# Reading an antibody interface with a Pseudomonas acyl carrier protein

Target, an acyl carrier protein from an unclassified Pseudomonas: MDYFKSTRRNITPNSRLVEDLYIDSMSLVELVMALNESFAIELPEDEVAQWKTVRDICTSIVSCPHTMS

Starting antibody Fv, heavy and light chains: VH: EVQLVQSGGGLVQPGRSLRLSCTASGFTSRPLMYSWVRQAPGKGLEWVGFIRNVAGVITTEYAASVKGRFTISRDDSKSIAYLQMNSLKTEDTAVYYCTRLEIRNRYWGQGTLVTVSS VL: DVVMTQSPLSLPVTPGEPASISCRSSQSLLSSFGFNRLDWYLQKPGQSPQLLIYLASKRASGVPDRFSGSGSGTDFTLKISRVEAEDVGVYYCMQMTPDSPATFGPGTKVDIK

The predicted pose of the binder on its target:
């Protein structure tokens, strides 16, 4: 979420990753890695492959168990 | 065990067509992107193009040297990527690799030799 | 297109000694997410390229810890802390920016001297 706020765009849960935010393959890889680090989680790749909107990302984060070491 | 297995190469005359296949197995999800990279004999690596699927949106891009002649496609239900090569030139002679982008890895197939010669 | 260069182009090594390969890009590879979009590959003789380092500094699974990557922006380095005989081959850096063709460096051939 915070990674998109440097643009002047309004980001909502309905914002579409490609059509509204222009996310490409490498940006998605980087976003997933940043989220995993920030929330101490490991987002499932099959869920990531299904993401279409910001809401989908948030849902995956909330449902993901924390990694503990 | 994850694998990318390629097929479809061979010897063809200039002006003819070939289709290369890249079959993925052992992966748990469809990829964000397949790419094709080629290596002419004794030369370095050259990107050919990609096909990506992000949020259900399919996008392709091609190197200038092949645009208009080559087409990349994918069938995610069969876990296959294709490279259709039309109007082949002798300059297209190379080993062609398929690649697959993952979050923590980049996977490469074994390579397929395409020889374009009279 | 982003132009990639490598130095040296040929690197004779003695097993057990360190080795260092430089890669430079014509444009910054640092993304807005703070990652550098640069990968390192090794192509051993007769084989497909294999990933060593992704996003400039992250080791791929199964890659020995003697391999490390560093750098940011336009200047990147691959280091091998102690070269082994199995490390011979051609090392390529590669960039992948979202709106331009992926490009590879010319390669650095690492050989036992």

## The site

The site is largely helical. It mixes hydrophobic target residues (Val18, Met26, Val29, Met33) with acidic ones (Asp24, Glu30, Glu45) and the hydroxyls of Ser25 and Ser27. Binder residues are marked heavy or light and numbered sequentially along each chain.

All structures here are models, and all binding outcomes are predictions drawn from them, not measurements. Each mutant is built on and compared with the reference, the best design up to that point.

## The surface around Asp24

What does heavy V54Y, in CDR-H2, do to the starting design? It is predicted to bind worse. Heavy Val54 rests against the target's Val18, Asp24 and Ser25, whereas the tyrosine mutant cannot be placed reliably on the target. The ring may be too bulky here, though an uncertain model cannot show that.

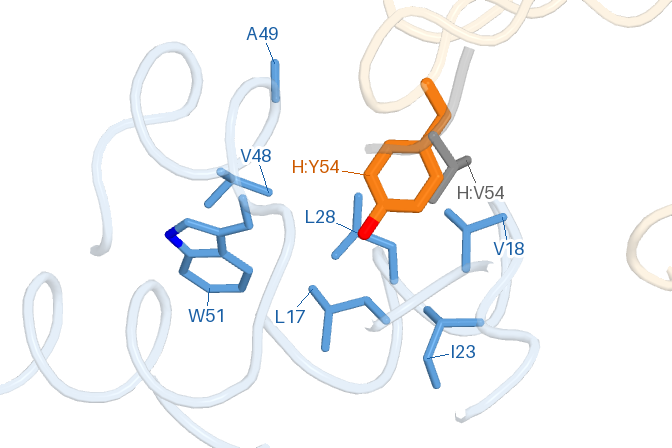
Heavy V54Y near target Val18, Ile23 and Leu28, with the old side chain gray, the new one orange and target residues blue. The close-ups each come from a single predicted structure, whose polar contacts are dashed; the text goes by what most predictions agree on, which may be fewer bonds.

How does heavy V54I fare together with light P98H? The pair is predicted to boost binding and becomes the reference. Heavy Ile54 keeps valine's three partners, while light His98 in CDR-H3's neighboring loop, CDR-L3, only grazes the target's Asp24, against which proline rested. Light Asp99 also ends up near Asp24, a like charge. These contacts do not explain the gain.

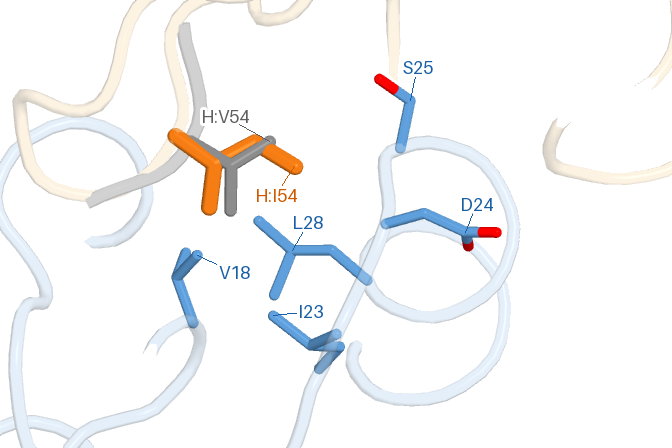
Heavy V54I beside target Val18, Asp24 and Ser25.

## CDR-H3 and the central helix

What follows from heavy R104Y with light F33D, M96F and D99E? Predicted binding is about the same, so the reference stays. Heavy Tyr104 trades a salt bridge to the target's Glu42 for broad packing and hydrogen bonds to Asn36, Leu43 and Glu45. Light Glu99 hydrogen-bonds to Ser25, and light Phe96 keeps the Met26 contact. However, light Asp33 replaces a well-packed ring with a negative charge beside Glu30. Gains and losses may cancel.

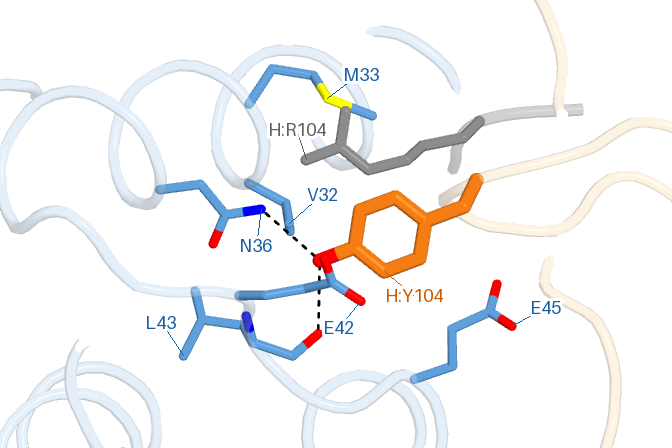
Heavy R104Y among target Val32, Met33, Asn36, Glu42, Leu43 and Glu45.

Does heavy L101I make a difference? It is expected to hurt. Heavy Leu101 lies against the target's Ser25, Met26 and Val29, but isoleucine holds no stable contact, and heavy Arg30 loses its hydrogen bond to Ala49. The two side chains are isomers, so shape probably matters: isoleucine branches closer to the backbone.

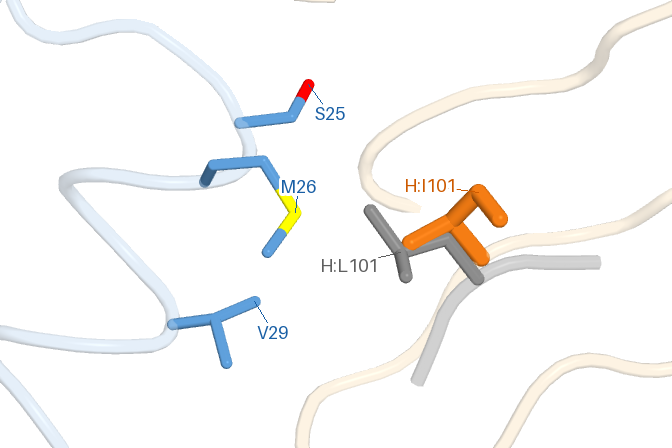
Heavy L101I by target Ser25, Met26 and Val29.

## Ser25, Glu30 and Val18

What happens with the charge reversal heavy R52E? The mutant is predicted to bind better and is carried forward. Arginine merely leans on the target's Ser25, while glutamate hydrogen-bonds to both its backbone and its side chain. Heavy Leu32 also reaches Ser25, and light Asp99 no longer crowds Asp24. Ser25 lies at the start of a helix, where exposed backbone NH groups suit a carboxylate, which may explain why an acid helps on an acidic target.

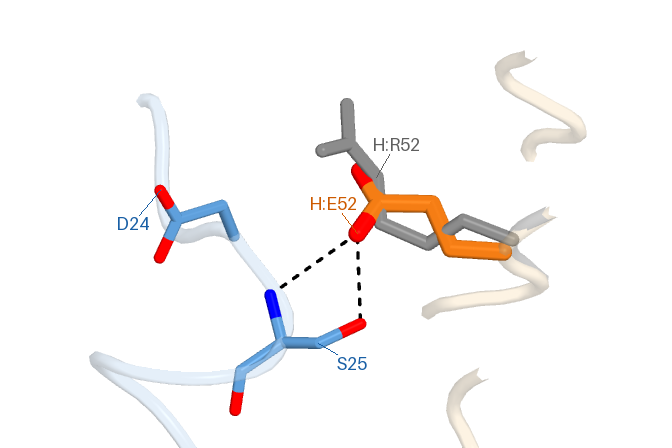
Heavy R52E next to target Asp24 and Ser25.

Where do heavy R30L and E102T with light S32W and R37L leave the design? It is about level by the score, and none is kept. Heavy Leu30 loses the hydrogen bond to the target's Ala49, and light Trp32 leaves Tyr3. Light Leu37 gives up a salt bridge to Glu30 and a hydrogen bond to Ser27. Heavy Thr102 removes a negative charge near Glu45, which may offset these losses.

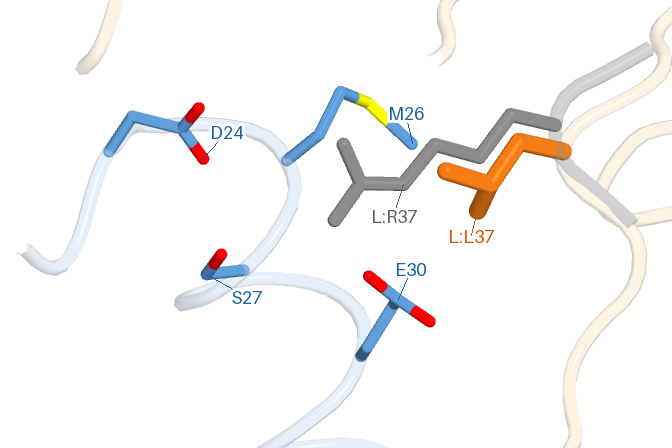
Light R37L near target Met26, Ser27 and Glu30.

What does the reversion heavy I54V do? Predicted binding hardly changes, and isoleucine stays. Both side chains meet the target's Val18, Asp24 and Ser25. This hints that the earlier paired gain owed more to light P98H, although the background has since changed.

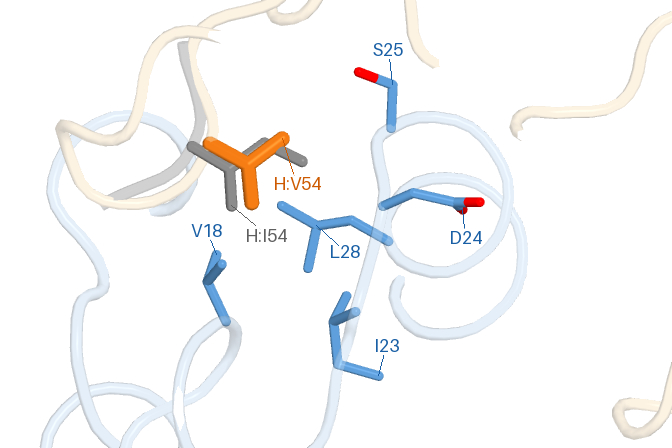
Heavy I54V beside target Val18, Asp24 and Ser25.

How does heavy V57K compare? It is expected neither to help nor to hurt, and is dropped. Lysine keeps valine's contact with the target's Val18 and adds a salt bridge to Glu19. Surface salt bridges often yield little because water already satisfies both charges.

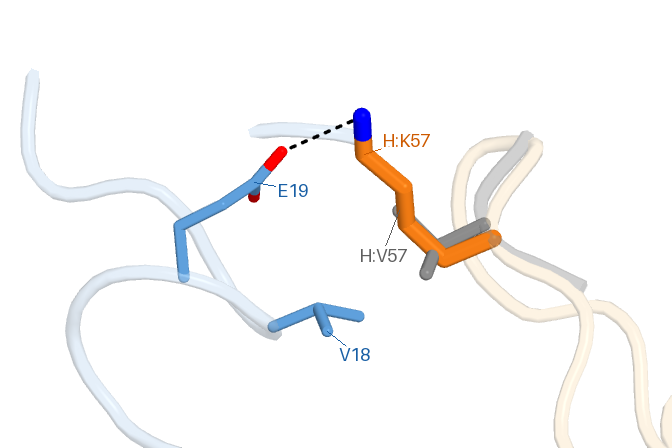
Heavy V57K with target Val18 and Glu19.

## Tyr3, Met33 and the surrounding loops

What is the effect of light S32T in CDR-L1? The mutant is predicted to bind about as well as the reference, which stands. Serine touches the target's Tyr3 and threonine has no lasting partner, so this contact seems to matter little.

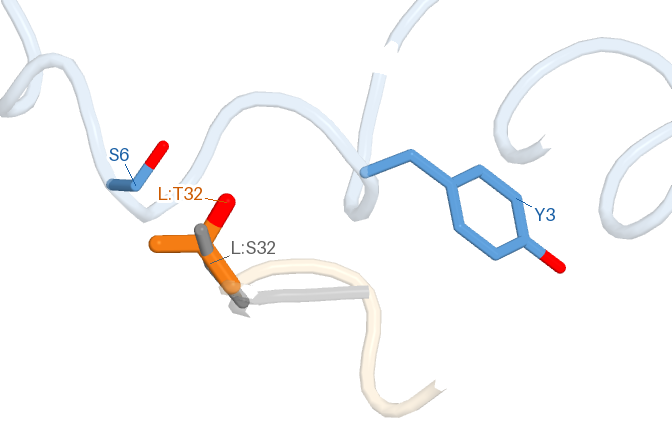
Light S32T near target Tyr3 and Ser6.

What comes of heavy E52D and L101I with light F33I and Y54A? The mutant is far inferior by the score. Heavy Asp52 keeps the hydrogen bonds to the target's Ser25, and light Ile33 keeps phenylalanine's partners. But heavy Ile101 retains only Met26, and light Ala54 loses Met33. L101I is already unfavorable alone, so it probably contributes, perhaps compounded by the missing tyrosine ring.

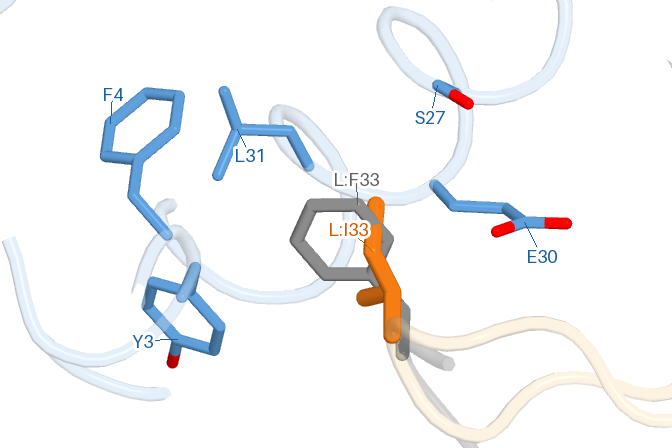
Light F33I among target Tyr3, Ser27, Glu30 and Leu31.

And light S32M? Predicted binding is essentially unchanged, so serine remains. Methionine, like threonine, forms no stable contact with the target's Tyr3, which again suggests a tolerant position.

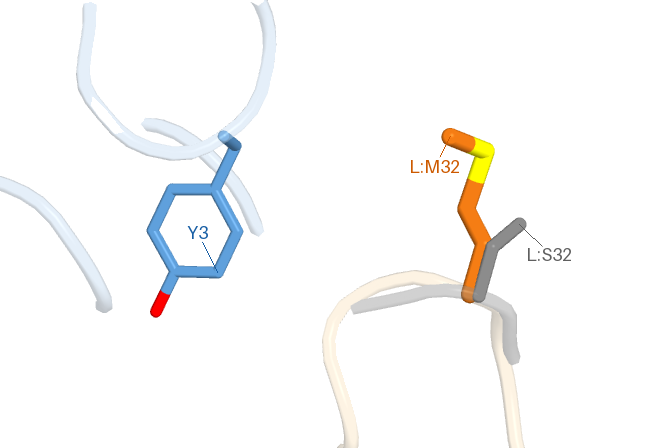
Light S32M near target Tyr3.

How do heavy E52P, A55H and V57A with light S31M perform? Together they are predicted to diminish binding. Heavy Pro52 cannot make glutamate's hydrogen bonds to the target's Ser25, and light Met31 loses serine's bond to Glu30. Heavy Ala57 still touches Val18, and heavy His55 gains a backbone bond to Ala49 as heavy Arg30 loses its own. The lost polar contacts are a plausible cause, but no mutation is isolated.

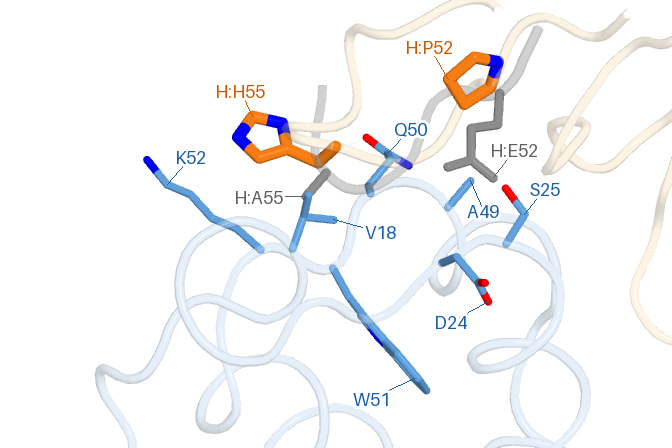
Heavy A55H and E52P near target Asp24, Ser25, Ala49 and Lys52.

What does the framework mutation light Y54H do? It is expected to hurt. Histidine still meets the target's Met33, as tyrosine does, but heavy Leu101 loses Ser25 and Met26, and heavy Leu32 loses Ser25. The larger ring may help seat the whole interface.

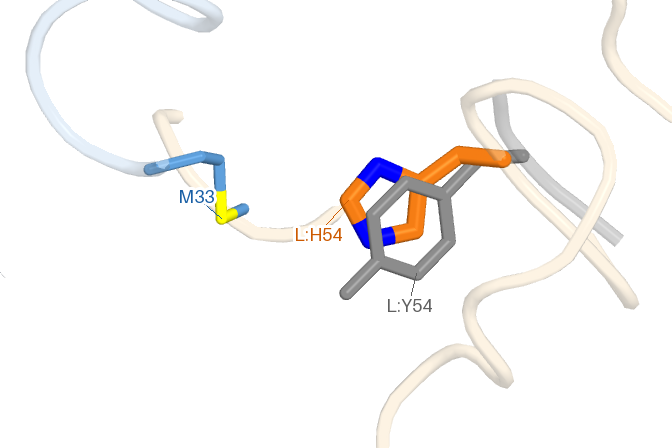
Light Y54H beside target Met33.

What results from heavy E52Y with light F35K, L55W and H98K? The mutant is predicted to bind far worse. In the reference, these positions hydrogen-bond to the target's Ser25, touch Glu30, brush Met33 and meet Asp24, respectively. The mutant yields no trustworthy complex, so the cause cannot be traced.

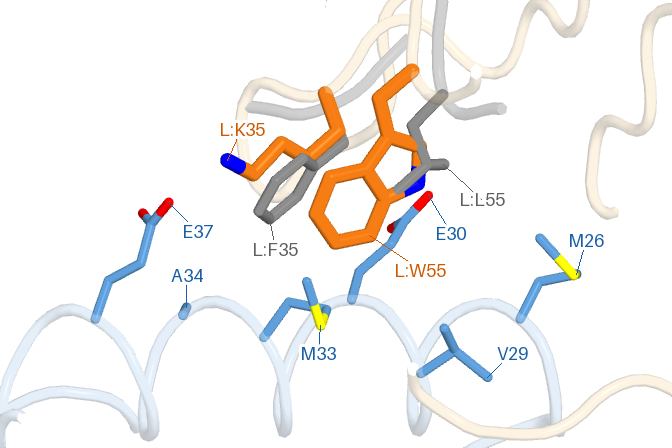
Light L55W and F35K near target Met26, Glu30 and Met33.

What about heavy G56D, V57I and R104G with light F33L? This mutant is superior by the score and becomes the reference. Heavy Asp56 forms a salt bridge to the target's Lys52 where glycine had no partner, and heavy Ile57 reaches Glu19 as well as Val18. Heavy Gly104 gives up the Glu42 salt bridge, and light Leu33 keeps only Glu30 and Leu31. The new CDR-H2 contacts may outweigh the losses, but the four mutations share the credit.

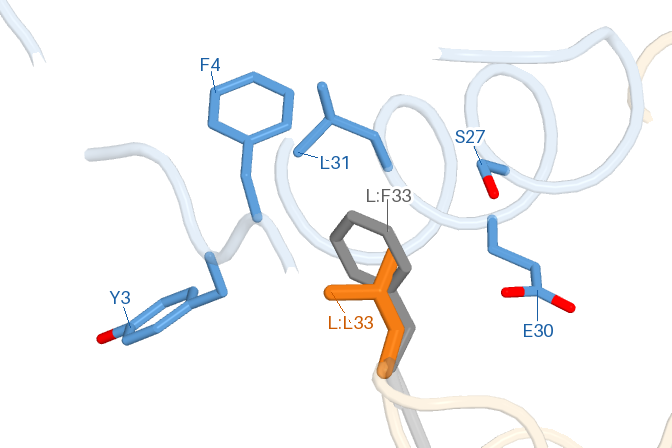
Light F33L near target Tyr3, Ser27, Glu30 and Leu31.

## The resulting complex

The best design carries heavy R52E, V54I, G56D, V57I and R104G with light F33L and P98H. It is predicted to bind far better than the start, with a confidently modeled interface.

Its sequence: VH: EVQLVQSGGGLVQPGRSLRLSCTASGFTSRPLMYSWVRQAPGKGLEWVGFIENIADIITTEYAASVKGRFTISRDDSKSIAYLQMNSLKTEDTAVYYCTRLEIGNRYWGQGTLVTVSS VL: DVVMTQSPLSLPVTPGEPASISCRSSQSLLSSLGFNRLDWYLQKPGQSPQLLIYLASKRASGVPDRFSGSGSGTDFTLKISRVEAEDVGVYYCMQMTHDSPATFGPGTKVDIK

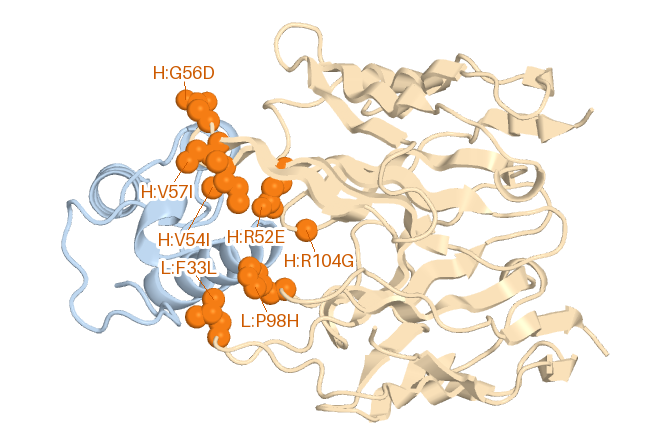
The final complex, with the target pale blue, the binder pale orange and side chains that differ from the start as orange spheres.

## What this target wants

The predictions favor glutamate at heavy 52, hydrogen-bonded to the target's Ser25, and leucine at heavy 101 against Met26 and Val29. They favor valine or isoleucine at heavy 54 by Val18, and tyrosine at light 54 on Met33.

Other features have less direct support because they change only in groups. These are heavy Asp56 opposite the target's Lys52, light His98 by Asp24, and light Ser31, Phe35 and Arg37 around Glu30. Light 32 and heavy 57 appear tolerant, and heavy 104 does not seem to need its salt bridge.

The models argue against tyrosine at heavy 54, isoleucine at heavy 101, histidine at light 54 and, more tentatively, side chains at heavy 52 that give up the bonds to Ser25. On this acidic surface, they reward well-placed hydrogen bonds and fitted shapes more clearly than added positive charge.